# Reading a nanobody interface on a Thiomonas cupin

A tyrosine stands out on one strand of the ChrR-like cupin domain-containing protein from Thiomonas, offering a binder both a ring to lean on and a hydroxyl for hydrogen bonding. The site around it mixes strands with loops carrying proline, glycine and charged residues.

Target sequence: MYSPLALNLAEISTNPDSLTWEAHDSIGRKGTRIHRLFQSEKLGQQVALVHCAPGSYAQSHFHEGHESFYVLEGCFEDESGRYGKGQLVVYPPGSQHSWSCPEGALIYVVWGGPVSARNKN

Starting nanobody (VHH): EVQLVESGGGQVETGGSLRLSCQASGSLSDVDVMAWFRQRPGKEREFVATINIVLDRITYGSSVKGRFTISRDNAKSTVYLQMNSLKPEDTAVYYCYALTKSGDSWGQGTQVTVSS

This is the structural model for those sequences.
Amino acid sequence: MYSPLALNLAEISTNPDSLTWEAHDSIGRKGTRIHRLFQSEKLGQQVALVHCAPGSYAQSHFHEGHESFYVLEGCFEDESGRYGKGQLVVYPPGSQHSWSCPEGALIYVVWGGPVSARNKN
Amino acid sequence: EVQLVESGGGQVETGGSLRLSCQASGSLSDVDVMAWFRQRPGKEREFVATINIVLDRITYGSSVKGRFTISRDNAKSTVYLQMNSLKPEDTAVYYCYALTKSGDSWGQGTQVTVSS
């Protein structure tokens, strides 16, 4: 039986520095840090918190699996809309977008598969 | 590293206009994002406007949309905030912000006071 990992996201939203953050700036991303909760070895699945500094952004990238995120603080925007605190957004497999967080954001994210800075093929 | 200096603040009557400037120490070509934030008395710092140079995307806070315009002049390494139809609620310290390849920077702020 696996022991669950349980977090209080409301408490983390008020004190995000209670967590340890890694740089999450890769090709096309700027201004982000990540706290990974789960990462699969074979399937590219992840569960994480992502902290987006003011002005942070990502150039266009591709999601092989679904992407779901929940905005804990701040605002996230992309070509499909602008999403604020309390909104859950789900993108189907094969989605592609660029995004920005002008005022910053804290998001809870689940990736159902690999994320790539380039289109395959 | 980029250092930012704001100017253009001051006192103006309701309905008036001001133009804020933010001069960067260095070329704007190394800057990914320029933005303006403000801190109203007794409030937390809030987002006003941003220009993302890499995505070619401009975004405004809802309270200023339609009244404020962000722009830049690469030859002068300067970003502007044109503030029209000013209201007493716009009274704040206005901060320039930059996200560059090496990190972020904040200016020292410039006071804007809108009198009734």

All structures and binding effects here were computed, and experiments would be needed to confirm them. Numbering runs sequentially along each chain and follows no antibody scheme.

That tyrosine, target Tyr57, initially met binder Asp32 and Val33 from CDR1 and Val54 and Leu55 from CDR2. Asp32 also formed a salt bridge with target Lys30, while the binder's framework residues Phe37 and Phe47 rested against target Pro54 and Pro102, respectively. Each change was made in the best binder so far, the incumbent.

## 1. p.Arg57Lys

Once p.Arg57Lys was made in CDR2, the predicted interaction with the target was undermined. The arginine had hydrogen-bonded to target Ser98 and Ser100. The mutant could not be placed reliably, leaving the cause unclear, and the starting design stayed.

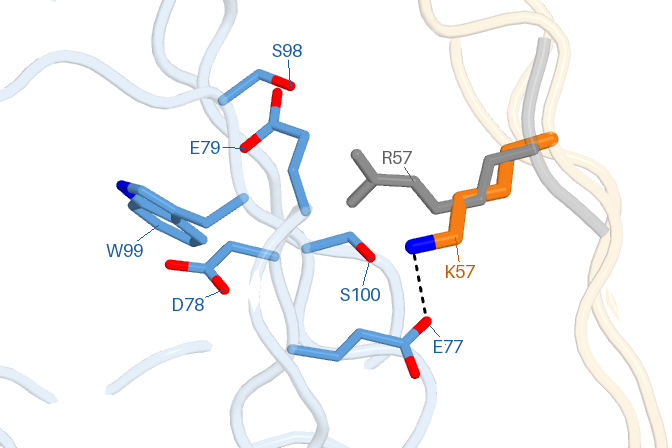
Close-up of p.Arg57Lys, with the old side chain gray, the new one orange, and target residues including Glu77, Ser98 and Ser100 blue. Only one of the repeated predictions is pictured each time, with dashes for its possible hydrogen bonds; some don't hold up in repeat predictions, and the text doesn't count them.

## 2. p.Asp104Glu

The binder was altered by p.Asp104Glu in CDR3, and its modelled grip tightened. Aspartate had made no lasting target contact, whereas glutamate lay against target Ala53. The extra methylene probably supplied reach while preserving the charge. This mutant became the incumbent.

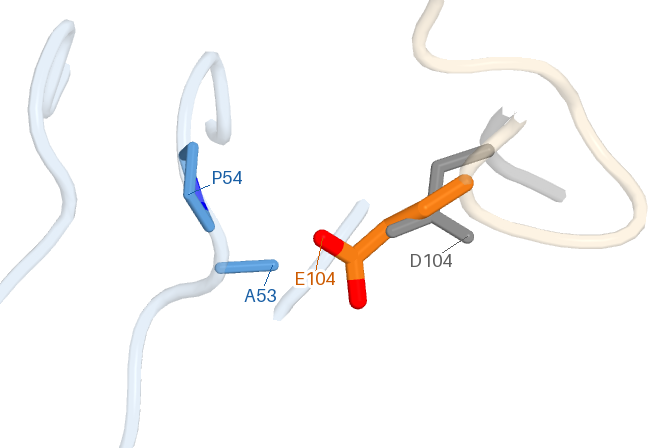
The p.Asp104Glu change beside target Ala53 and Pro54.

## 3. p.Tyr97Glu

The p.Tyr97Glu mutant was predicted to be a far worse binder than the incumbent. This CDR3 tyrosine had rested on target Pro54 and hydrogen-bonded to its backbone. No dependable complex emerged with glutamate. Aromatic rings pair well with proline, so a short, charged replacement was plausibly a poor match.

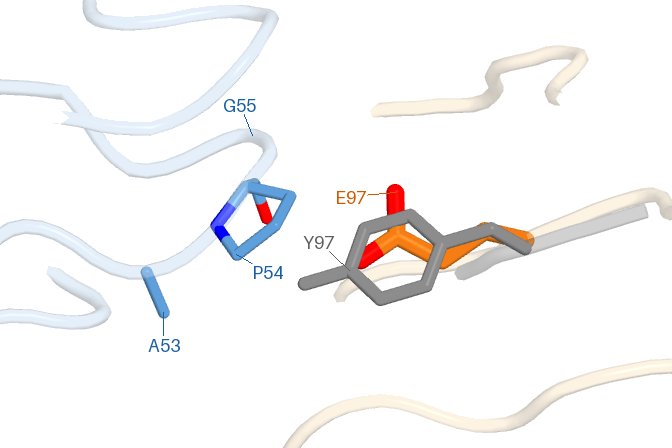
The p.Tyr97Glu change with target Ala53, Pro54 and Gly55.

## 4. p.Thr59Phe

With p.Thr59Phe in CDR2, engagement was expected to be impaired. Threonine had touched target Glu77 and Pro102, hydrogen-bonding to the former. Phenylalanine kept those neighbours and reached target Ser100, but the hydrogen bond vanished, as did that between binder Arg57 and Ser100. Extra packing apparently failed to repay the polar losses.

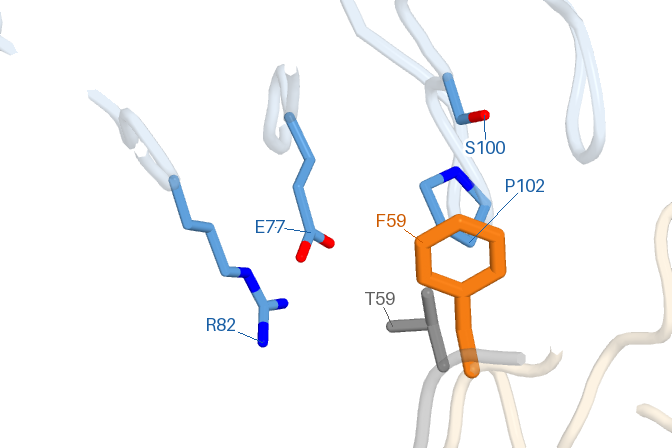
The p.Thr59Phe change among target Glu77, Arg82, Ser100 and Pro102.

## 5. p.Leu99Ala

Once p.Leu99Ala was made in CDR3, the computed interaction was severely undermined. Leucine had covered target Lys30, Gly31 and Gly55, and the mutant had no trustworthy binding arrangement. Glycines leave backbone accessible to a large nonpolar side chain, and alanine was probably too short to reach it.

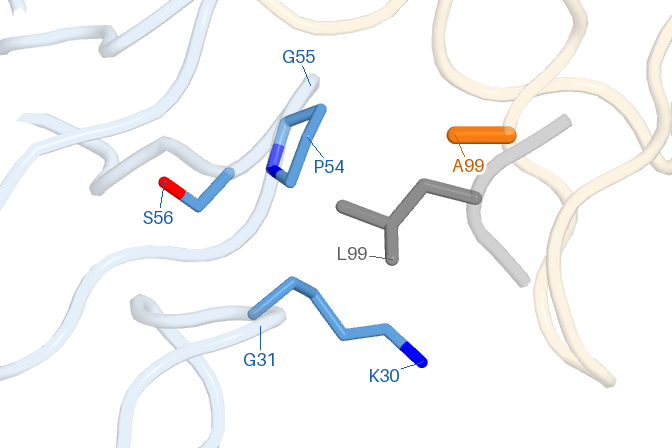
The p.Leu99Ala change near target Lys30, Gly31 and Gly55.

## 6. p.Arg57Thr

The binder was altered by p.Arg57Thr, which greatly loosened its predicted grip. Arginine's hydrogen bonds to target Ser98 and Ser100 gave way to no stable contact, suggesting that threonine could not span the gap. Binder Asp32 also lost its salt bridge to target Lys30, and binder Val54 and Leu55 came away from target Gln59.

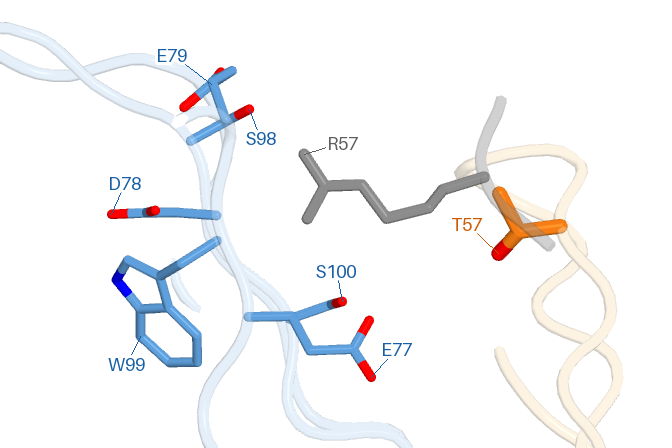
The p.Arg57Thr change with target Glu77, Ser98 and Ser100.

## 7. p.Asn52Ser

The CDR2 mutant p.Asn52Ser was modelled as a worse binder than the incumbent. Asparagine had leaned on target Tyr57, while serine found no consistent partner. Binder Asp32, Val33 and Val54 also lost interactions with target Lys30, Tyr57 and Gln59, respectively. The asparagine may therefore have helped seat the surrounding loops.

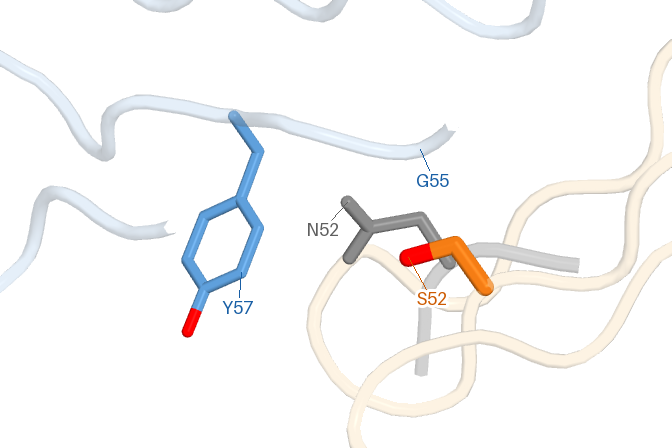
The p.Asn52Ser change beside target Gly55 and Tyr57.

## 8. p.Thr59Met

When the binder took on p.Thr59Met, its predicted engagement was impaired. Methionine still touched target Pro102 but gave up the packing and hydrogen bond with Glu77, and binder Leu99 slipped off target Gly55. As with phenylalanine, a larger nonpolar group seemed less suitable here than compact, polar threonine.

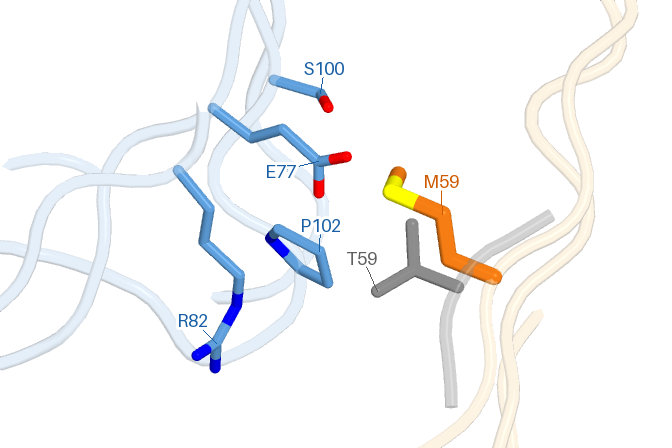
The p.Thr59Met change among target Glu77, Arg82, Ser100 and Pro102.

## 9. p.Leu55Phe

Making p.Leu55Phe in CDR2 sharply undermined the modelled interaction. Leucine had nestled against target Tyr57 and Gln59. Phenylalanine is also hydrophobic, but its broad, rigid ring may not have fitted, although the mutant's placement was too uncertain to show a clash.

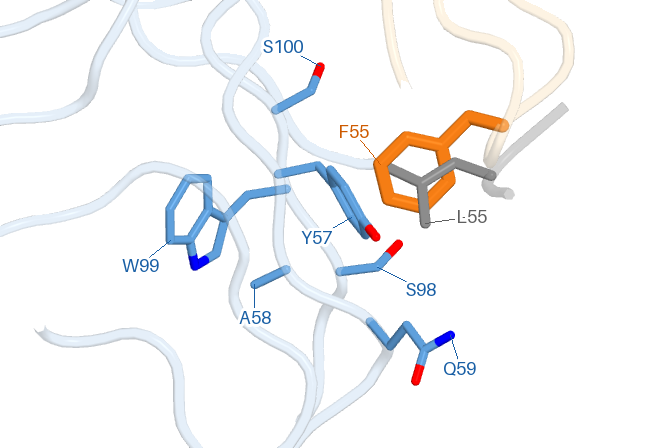
The p.Leu55Phe change near target Tyr57, Gln59 and Trp99.

## 10. p.Asn52Met

The binder received p.Asn52Met, and its computed grip became much looser. No credible complex was obtained to show what replaced asparagine's contact with target Tyr57. Together with the serine result, this suggested a preference for asparagine's particular size and polar amide.

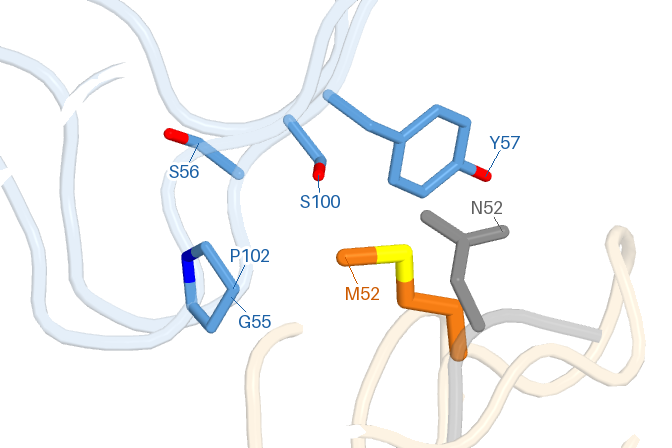
The p.Asn52Met change with target Gly55, Ser56 and Tyr57.

## 11. p.Leu55Gln

The p.Leu55Gln mutant was predicted to bind far worse than the incumbent. It traded leucine's packing against target Tyr57 and Gln59 for a hydrogen bond to the backbone of target Trp99. Binder Val54, Arg57 and Leu99 also lost interactions with target Gln59, Ser98 and Gly55, respectively. A new hydrogen bond apparently could not replace a well-fitted nonpolar side chain.

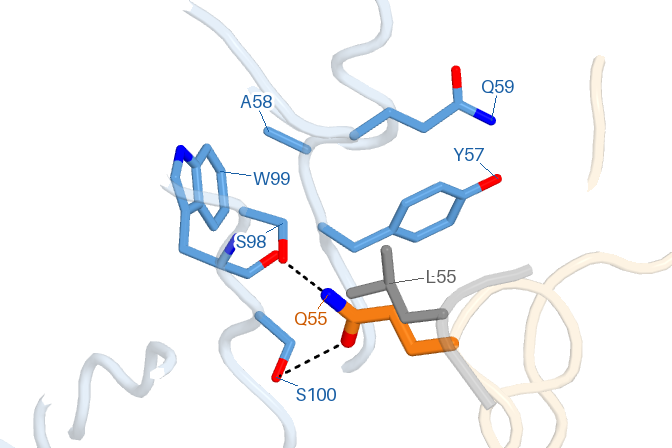
The p.Leu55Gln change near target Tyr57, Gln59 and Trp99.

## 12. p.Arg57Lys

When the binder took on p.Arg57Lys, now alongside Glu104, its engagement was predicted to be enhanced. Lysine kept the hydrogen bond to target Ser100, dropped that to Ser98 and formed a salt bridge with target Glu77. That charge pairing plausibly explained the gain, and this mutant became the incumbent.

The same change had fared worse in mutant 1, which differed only at binder position 104. The contacts did not explain the reversal, which could reflect either sequence context or variability in the predictions.

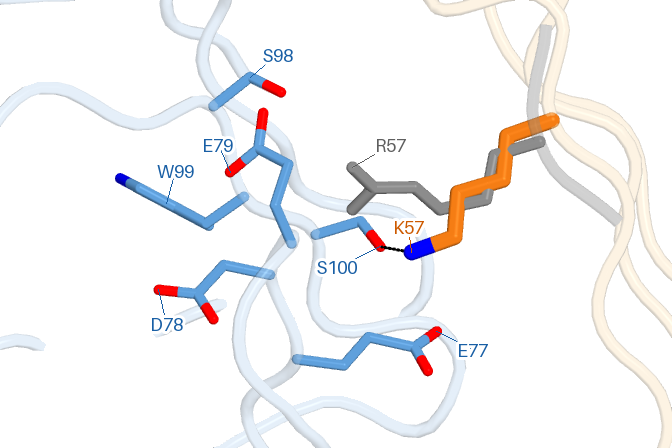
The p.Arg57Lys change with target Glu77, Ser98 and Ser100.

## 13. p.Thr100Asp

Once p.Thr100Asp was made in CDR3, the predicted interaction remained about as in the incumbent. Neither side chain engaged the target persistently, which probably explained the tolerance, although binder Leu99 lost touch with target Gly55. The change was not carried forward.

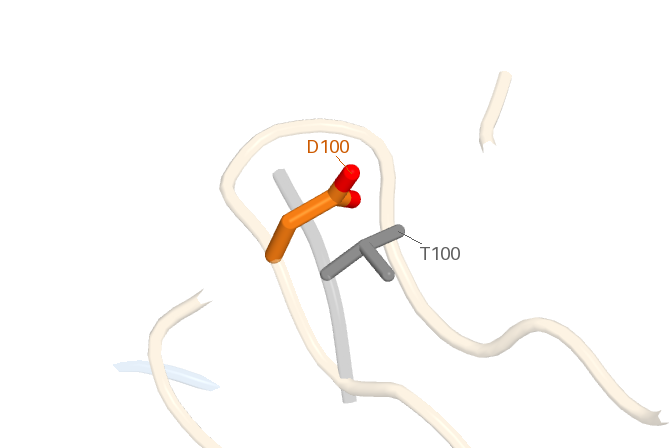
The p.Thr100Asp change, with no target residue near enough to draw.

## 14. p.Tyr97Arg

The binder was altered by p.Tyr97Arg, and its modelled grip loosened drastically. Tyrosine's packing and backbone hydrogen bond at target Pro54 gave way to an unresolved binding mode. Since a positive replacement fared badly just as a negative one had, losing the tyrosine likely mattered more than the sign of the charge.

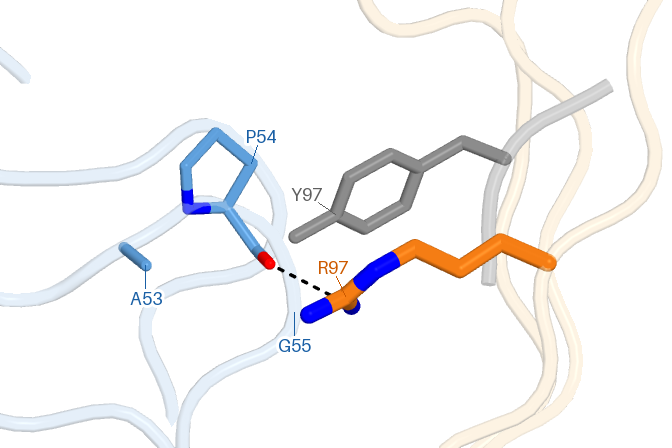
The p.Tyr97Arg change beside target Ala53, Pro54 and Gly55.

## 15. p.Tyr97Glu

The p.Tyr97Glu mutant, this time carrying binder Lys57, was again predicted to be a far worse binder than the incumbent. It could not be positioned with confidence. The CDR2 change apparently did not make tyrosine's hold on target Pro54 dispensable.

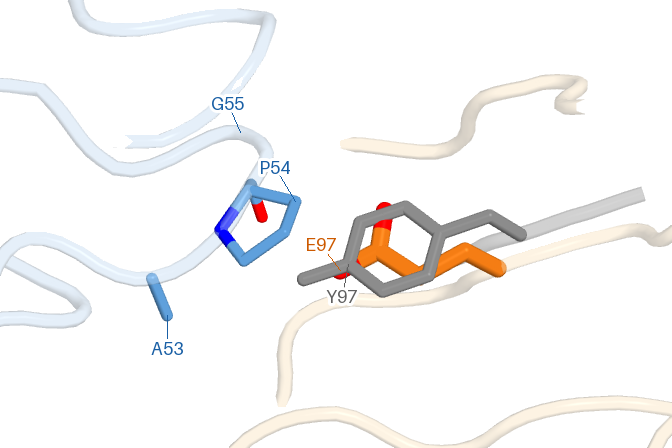
The p.Tyr97Glu change near target Ala53, Pro54 and Gly55.

## 16. p.Lys101Ser

With p.Lys101Ser in CDR3, engagement was expected to be enhanced. The binder's lysine had only grazed target Lys30, and serine made no sustained contact, so no new interaction at this position explained the gain. Relief of repulsion between positive charges was one possibility. The change was kept.

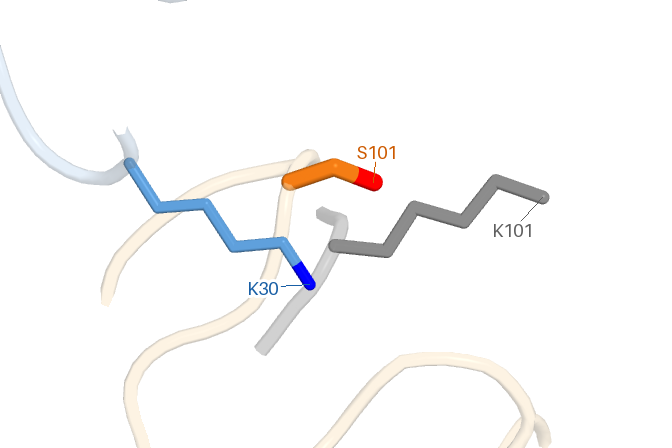
The p.Lys101Ser change beside target Lys30.

## The resulting design and what the target wants

The best design overall carried p.Arg57Lys + p.Lys101Ser + p.Asp104Glu. It was predicted to bind far better than the starting nanobody, with moderate confidence in the modelled interface.

Final sequence: EVQLVESGGGQVETGGSLRLSCQASGSLSDVDVMAWFRQRPGKEREFVATINIVLDKITYGSSVKGRFTISRDNAKSTVYLQMNSLKPEDTAVYYCYALTSSGESWGQGTQVTVSS

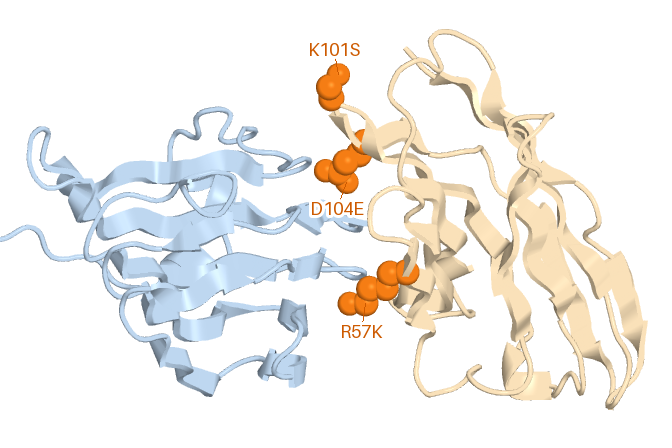
The whole final complex, with the target pale blue, the binder pale orange and the side chains that differ from the start as orange spheres.

The predictions favored keeping the binder's close-fitting side chains: aromatic Tyr97 on target Pro54, aliphatic Leu99 over target Gly31 and Gly55, and Leu55 and Asn52 against target Tyr57. Binder position 59 did best as a compact threonine, although only its packing against target Pro102 remained in the final model. Binder Asp32, Val33, Val54 and the framework phenylalanines also lined the interface, but were never varied.

Around that core, the predictions favored a long, positive side chain at binder position 57, with lysine pairing with target Glu77 once binder Glu104 was present. They also favored that glutamate's reach toward target Ala53, and a small, neutral serine at binder position 101 near target Lys30. The binder changes they argued against were putting a charge at position 97, shortening 99 to alanine or 57 to threonine, resizing 52, making 55 aromatic or polar, and adding nonpolar bulk at 59.